The target was a DUF5615 domain-containing protein from Leptospira, possibly a single domain of it. Its site consisted of a largely hydrophobic strand near the C-terminus and the helices and loops around it.

Target sequence: MLLYDANLSPNLVEHLSDIFPNSKHVFSLGIQSSDELIWEKAYEKKLIIVTKDNDFNKILEKKGFPPKIIQIKRGNCSTSSVVTLLKENCETIIAFTKNPEAGILFLV

Starting binder, a nanobody (VHH), numbered sequentially along the chain: QVQLVESGGGMVQPGGSLRLSCAASGFTVSDAFMHWVRRAPGKGPEWVSTILPGSDDTYYADSVKGRFTISRDNAKNTLYLQMNSLKPEDTALYYCAKSKAAYIFGRGPYDYWGQGTQVTVSS

Folding the sequences together gives this model.
């Protein structure tokens, strides 16, 4: 469901597995070193990229979506803070995943 | 309680300039997703511009790129839209809007709205 970028903890996969099942972390796929590889793998596996930086937004501007991007704008991104943020917004995230006209979701 | 109050609208000739203001209370503007959205006569809401929290990242609809600039003054807790090279098609009721914790780019939700300020561009 979600693909967590290297700037987020791999532990998110387990902590959020009840809400966002079948999610992956880039470390488990061995693709953490290349934004283009992450993009291609997310497209192939129909995963939504979750990240703290804006580099994927630039790729989306050039290539369009899918894959979709969730960009976290919250400053202090401890694993527990990210878990809370994603749980608190899960209805909006689910609606975003189903919206064919939406490519980027920002969270703060 | 979140409040947004727009001002600075008016009548202007094509090619003219206006600066819209949005006074915000009940939250810190620099911590929020802040937007300008406009509604032209007989049309639905059209996203105009967004400024992201915690950064200078700004985004614009294609129809206004290069002519409009979104900014904020954190000391005054105020959002601005500088509108240059105005065209008759810019005629609309302009709203300041805020998203809660989540914002889908170009789509919303726009959870809090002001009352709007009218901009009319005609000769």

Nothing was assayed; all structures and effects on binding were model predictions. In the starting complex, the binder's CDR3 ran along the strand, making backbone hydrogen bonds to target Ile104, Phe106 and Val108. Binder Phe33 in CDR1 and Leu52 in CDR2 rested against target Lys73 and Phe106. Salt bridges joined binder Asp57 to target Lys73, and binder Arg107 to target Glu101. Each variant was built on the incumbent, the best design so far, and compared with it.

The first variant had glutamate in place of Asp57, in CDR2. The swap was flagged for a large predicted affinity gain and became the incumbent. Both acids formed a salt bridge with target Lys73, so the type of contact did not explain the difference. Glutamate's extra methylene may have let the bridge form with the binder better seated. CDR3 also sat differently in models of this design, with binder Ala102 replacing Tyr103 as the backbone partner of target Phe106.

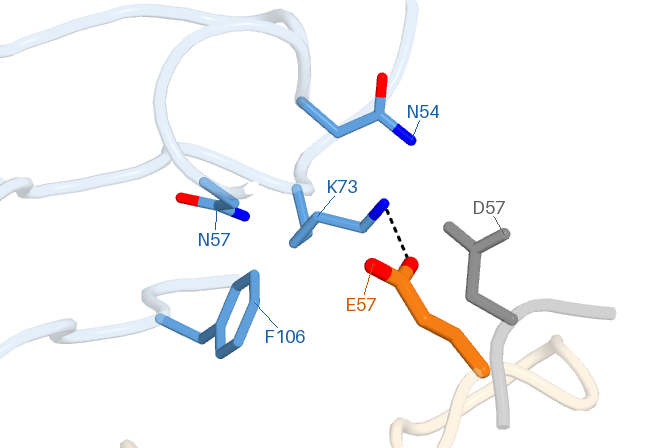
Binder Asp57 (old side chain, gray) to glutamate (new, orange), with target Asn54, Asn57, Lys73 and Phe106 (blue). The close-ups each come from a single predicted structure, whose polar contacts are dashed; only those that persist from model to model count as bonds in the text.

Tyrosine in place of Ala101, in CDR3, appeared strongly detrimental to predicted binding. The alanine had only grazed target Asn89, Thr92 and Leu105 through Leu107, and with tyrosine the binder could not be placed reliably. The gap between helix and strand was probably too narrow for a ring.

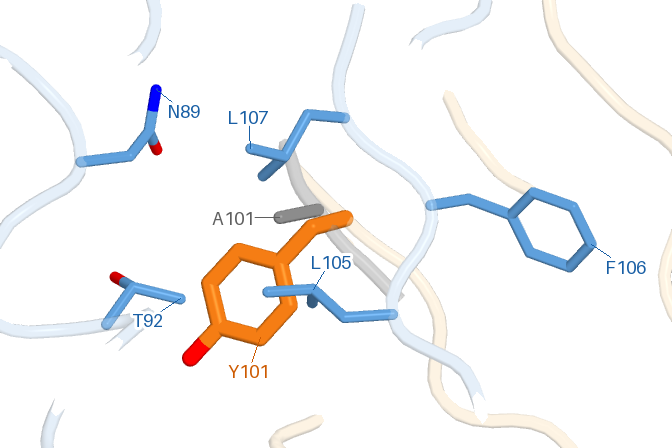
Binder Ala101 to tyrosine, with target Asn89, Thr92 and Leu105 through Leu107.

Methionine in place of Glu57, together with leucine in place of Gly106 in CDR3, made for a much worse binder in the model. Glu57 had paired with target Lys73, while Gly106 had brushed target Glu101 and Ala102. No dependable complex emerged. Losing the charge or crowding the loop could each have been responsible.

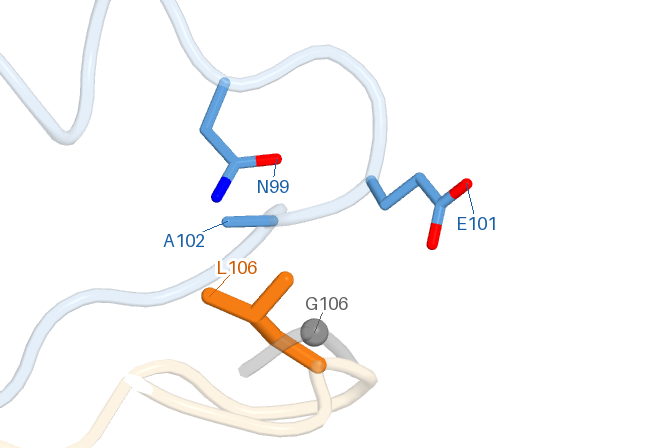
Binder Gly106 to leucine, with target Asn99, Glu101 and Ala102.

Tryptophan in place of Phe33, with histidine in place of Phe105 in CDR3, drew a flag for a large predicted affinity loss. Phe33 had lain against target Phe106 and Val108, and Phe105 against target Leu60 and Ile104. The variant's position was uncertain. One swap enlarged a ring and the other made one more polar, and either might have spoiled a hydrophobic fit.

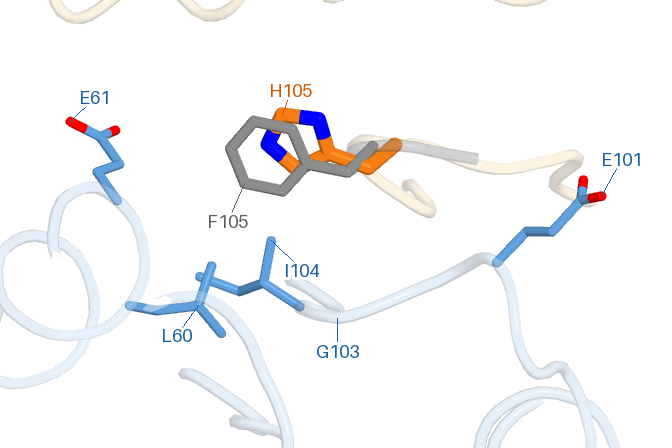
Binder Phe105 to histidine, with target Leu60, Glu61 and Ile104.

Threonine in place of Ala101 and glycine in place of Ala102 together appeared very harmful to computed binding. Ala101 had made only glancing contacts, but Ala102 had hydrogen-bonded to the backbone of target Phe106. The model settled on no clear arrangement. A branched side chain beside a more flexible backbone may have disturbed the strand pairing.

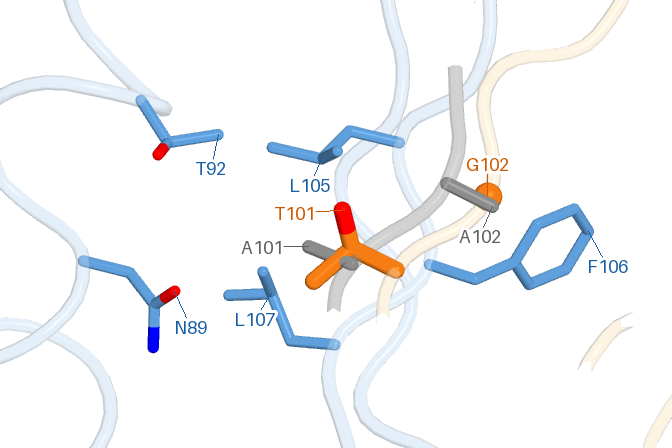
Binder Ala101 to threonine and Ala102 to glycine, with target Asn89, Thr92 and Phe106.

Glycine in place of Ala102, on its own, made for a far worse predicted binder. The backbone bond to target Phe106 survived, but binder Tyr103 lost its packing against target Thr92 and its hydrogen bonds to the backbone of target Thr92 and Phe96. Binder Phe105 picked up contacts with target Glu61 and Gly103, and binder Arg107 a backbone bond with target Glu101, without making up the deficit. Removing a methyl group seemed to have let the loop shift, unseating the neighboring tyrosine.

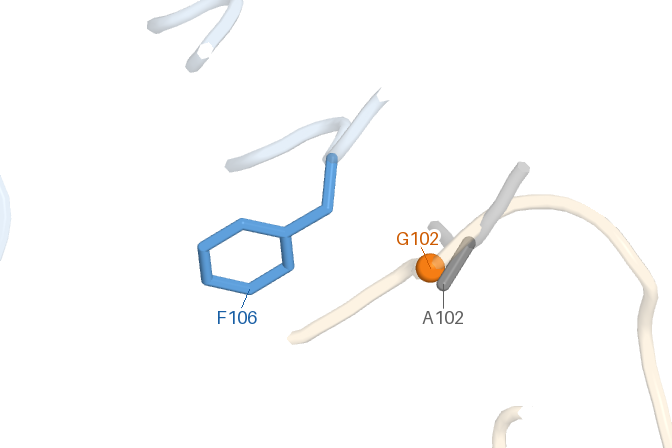
Binder Ala102 to glycine, with target Phe106.

Leucine in place of Ala102 was flagged for a steep drop in computed affinity. Alanine had paired with the backbone of target Phe106, whereas the leucine variant had no trustworthy placement. With glycine also unfavorable, the position probably needed a residue that was small yet still restrained the backbone.

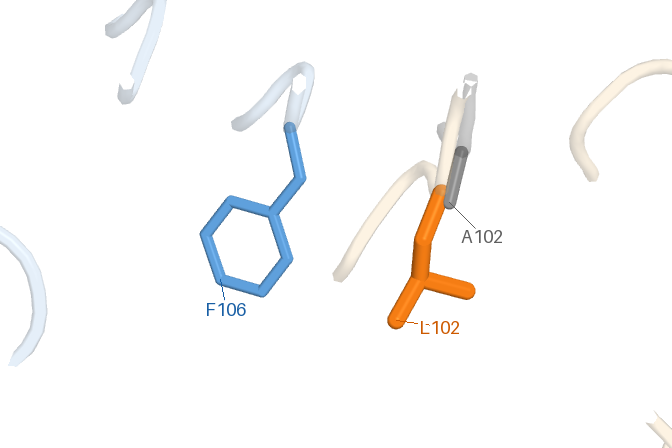
Binder Ala102 to leucine, with target Phe106.

Aspartate in place of Tyr59, in CDR2, appeared highly detrimental to modelled binding. The tyrosine had leaned on target Phe106, and without it the model could not dock the binder convincingly. A short, charged side chain was presumably poor cover for an aromatic surface.

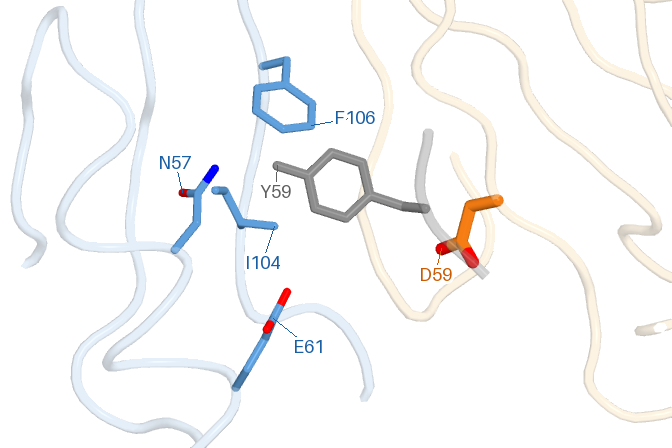
Binder Tyr59 to aspartate, with target Asn57, Glu61, Ile104 and Phe106.

Glutamate in place of Tyr103, in CDR3, was predicted to make a much worse binder. The ring had nestled among target Thr92, Phe96, Ala102 and Leu105, with hydrogen bonds to the backbone of the first two. The variant gave no credible complex. Glutamate likely left that pocket underfilled and brought a charge into mostly nonpolar surroundings.

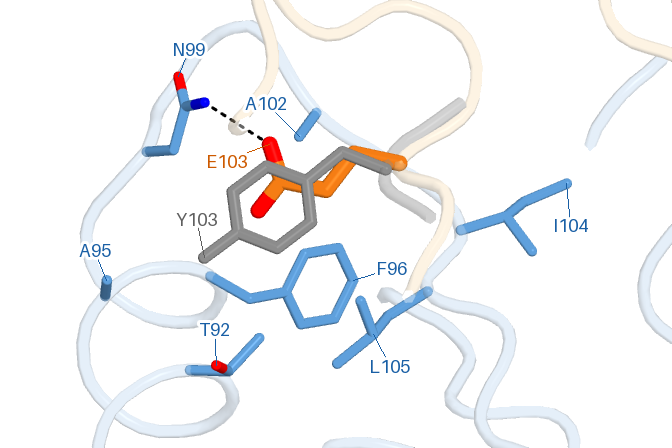
Binder Tyr103 to glutamate, with target Thr92, Phe96, Ala102 and Leu105.

Tyrosine in place of Phe33 raised a flag for a large loss of predicted affinity. Phenylalanine had fitted against target Phe106 and Val108, and adding just a hydroxyl left the binding mode unresolved. That group may have found neither room nor a hydrogen-bond partner.

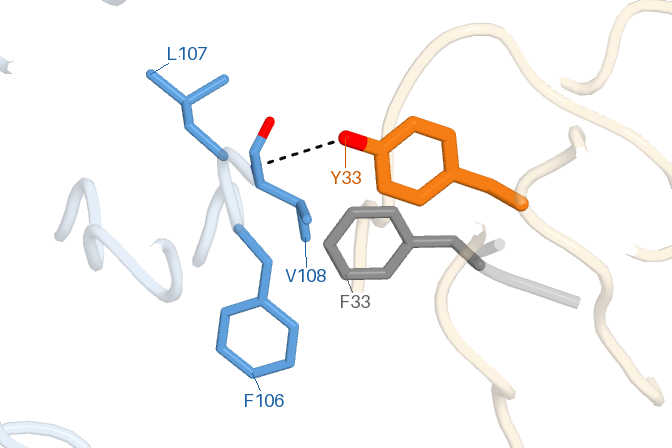
Binder Phe33 to tyrosine, with target Phe106, Leu107 and Val108.

Tryptophan in place of Tyr59, combined with isoleucine in place of Gly106, appeared severely damaging to computed binding. Tyr59 had covered part of target Phe106, and Gly106 had lain just within reach of target Glu101 and Ala102. The new complex was too uncertain to read. Both swaps added bulk, and since Gly106 had again changed alongside another residue, its share of the loss was unknown.

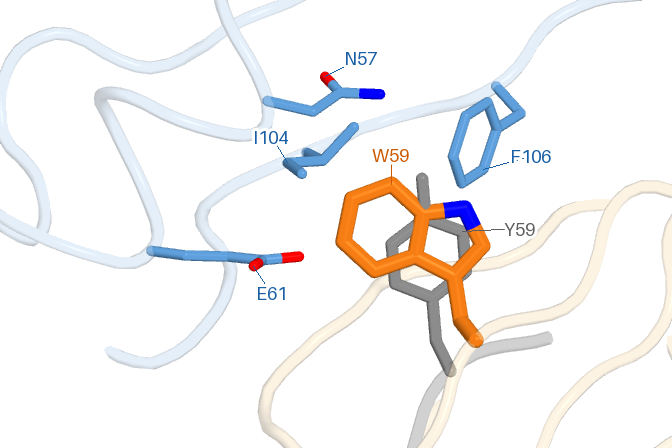
Binder Tyr59 to tryptophan, with target Asn57, Glu61, Ile104 and Phe106.

Aspartate in place of Tyr59, plus leucine in place of Ala102, made for a far poorer modelled binder. Both original residues had engaged target Phe106, one by its ring and one by its backbone, and the variant found no reliable seat. Each swap had been costly alone, and neither rescued the other.

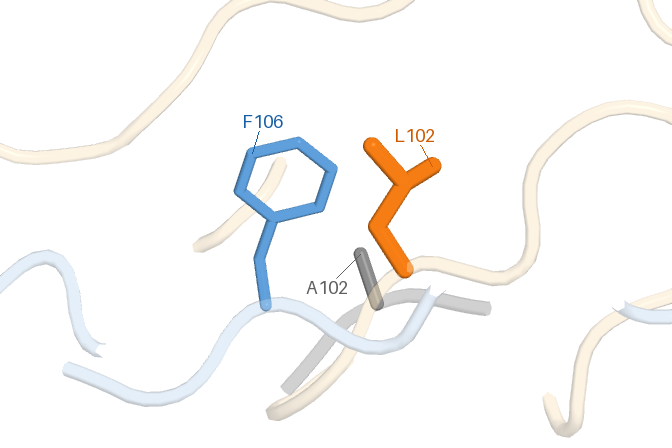
Binder Ala102 to leucine, beside target Phe106.

Valine in place of Leu52 was flagged for a large fall in expected affinity. Leucine had reached target Lys73 and Phe106, while valine left the binder's orientation in doubt. Hydrophobicity alone seemed insufficient, perhaps because valine was shorter and branched closer to the backbone.

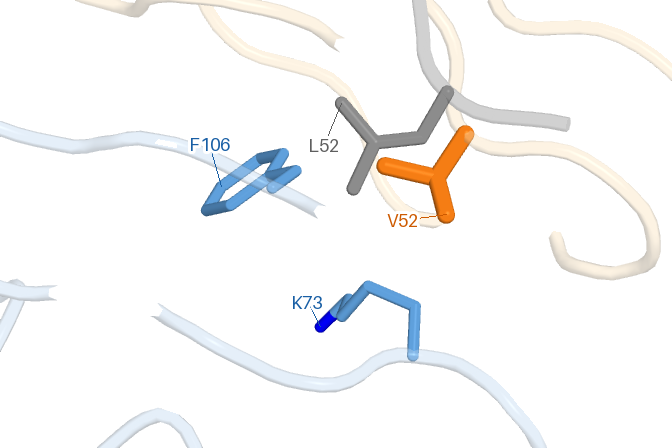
Binder Leu52 to valine, with target Lys73 and Phe106.

Proline in place of Arg107, in CDR3, appeared beneficial to predicted binding and joined Glu57 in the new incumbent. Arginine's starting salt bridge had already been absent from the Glu57 design, leaving a backbone hydrogen bond to target Asn99, which proline kept. Binder Phe105 also gained packing against target Phe65. Proline's ring may have stiffened the loop in a shape suited to the site.

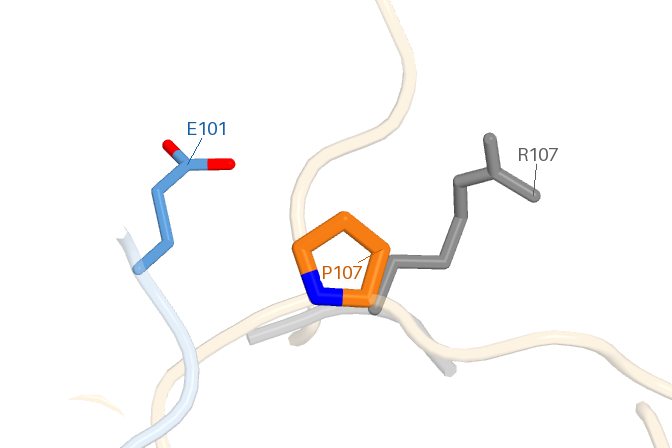
Binder Arg107 to proline, with target Glu101.

Serine in place of Ala32, in CDR1, made for an essentially unchanged binder in the prediction, and the incumbent stayed. Neither residue held a persistent contact with the target, which probably explained why the hydroxyl mattered so little.

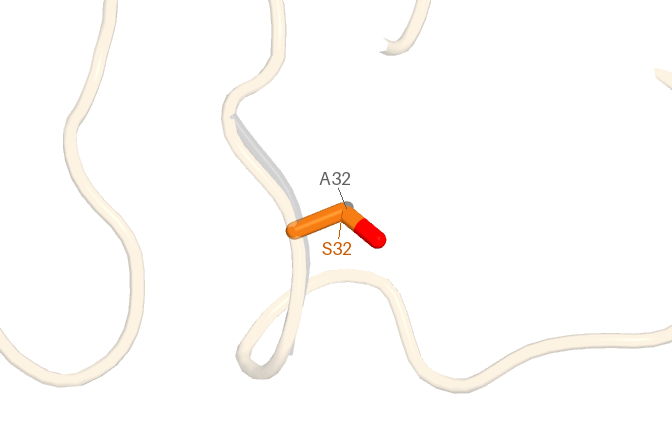
Binder Ala32 to serine, with no target residue near enough to draw.

Isoleucine in place of Phe105 drew a flag for a large computed affinity loss. The ring had spanned target Leu60, Phe65 and Ile104, and the variant could not be positioned with confidence. A shorter, branched side chain probably could not cover the patch as a flat ring did.

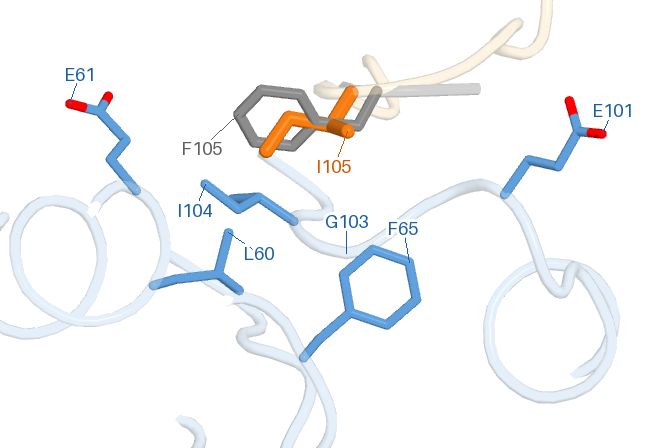
Binder Phe105 to isoleucine, with target Leu60, Phe65 and Ile104.

Asparagine in place of both Phe33 and Leu52 appeared strongly detrimental to predicted binding. Asn33 merely skimmed target Phe106 and Val108, where phenylalanine had packed, although Asn52 still met target Phe106 and also reached target Lys73. Binder Glu57 gained a hydrogen bond to target Asn54 and binder Ala102 packed against target Phe106, while binder Phe105 lost target Phe65. Reduced hydrophobic cover over the strand was a plausible cause, but the two swaps could not be separated.

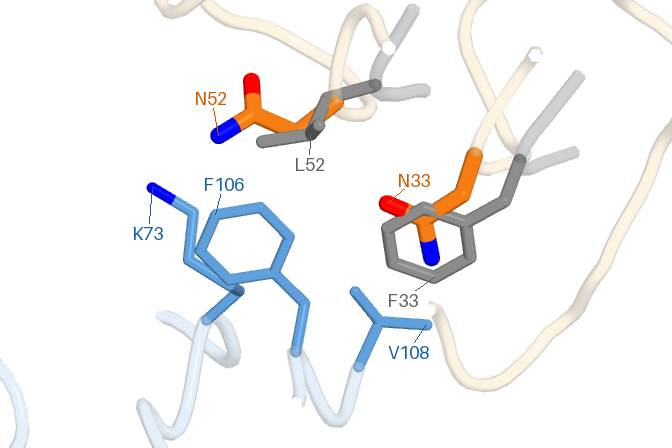
Binder Phe33 and Leu52 to asparagine, with target Lys73, Phe106 and Val108.

Serine in place of Ala32, with tyrosine in place of Phe105, made for a better predicted binder, and both swaps entered the incumbent. Position 32 still had no lasting contact. Tyr105 kept the packing against target Leu60 and Ile104, gave up target Phe65 and added a hydrogen bond to target Glu61. Because serine alone had been neutral, the gain most likely came from tyrosine, which preserved the ring while offering the acid a hydroxyl.

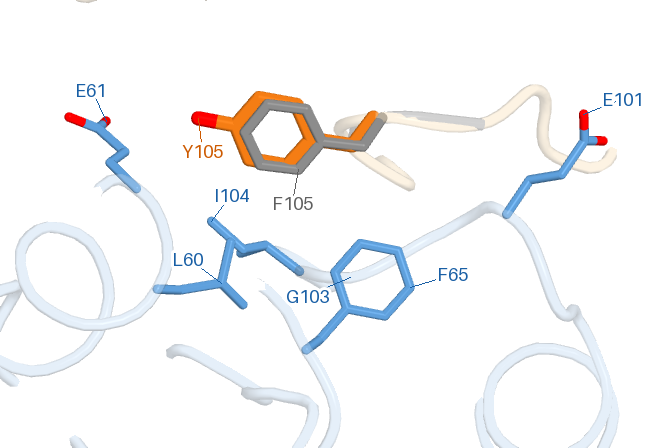
Binder Phe105 to tyrosine, with target Leu60, Glu61, Phe65 and Ile104.

That incumbent was the best design overall. It carried Ser32, Glu57, Tyr105 and Pro107, had a confidently modelled interface and was predicted to bind far better than the start.

Final sequence: QVQLVESGGGMVQPGGSLRLSCAASGFTVSDSFMHWVRRAPGKGPEWVSTILPGSDETYYADSVKGRFTISRDNAKNTLYLQMNSLKPEDTALYYCAKSKAAYIYGPGPYDYWGQGTQVTVSS

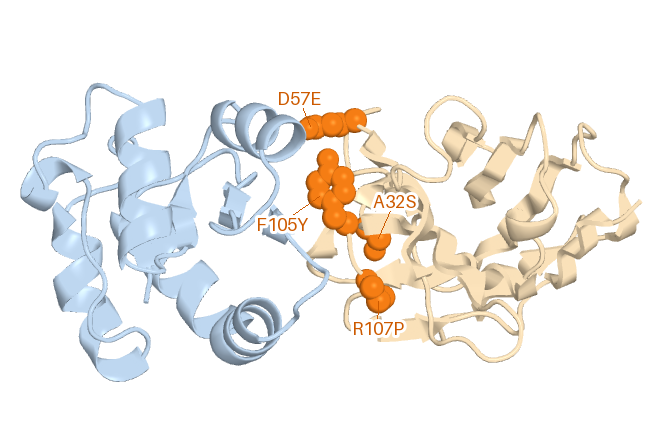
The final complex, with the target pale blue, the binder pale orange and side chains that differ from the start as orange spheres.

The predictions favored a binder that paired its CDR3 backbone with the target strand, through binder Ala102 and Ile104, and surrounded target Phe106 with binder Phe33, Leu52 and Tyr59. They favored tyrosine at binder position 103 for the pocket by target Thr92 and Phe96, and an aromatic ring at 105, preferably tyrosine for its bond to target Glu61. Glutamate was much preferred to aspartate at binder position 57, opposite target Lys73, and proline to arginine at 107, while 32 accepted alanine or serine.

The changes to avoid, by the same predictions, were a large ring at binder position 101, either bulk or glycine at 102, acids at 59 or 103, a hydroxyl on the ring at 33, and shorter, branched side chains at 52 or 105. Keeping binder Gly106 looked prudent, though that rested only on paired swaps. Around the strand, the model favored close shape matching, and even chemically conservative swaps could carry a large predicted cost.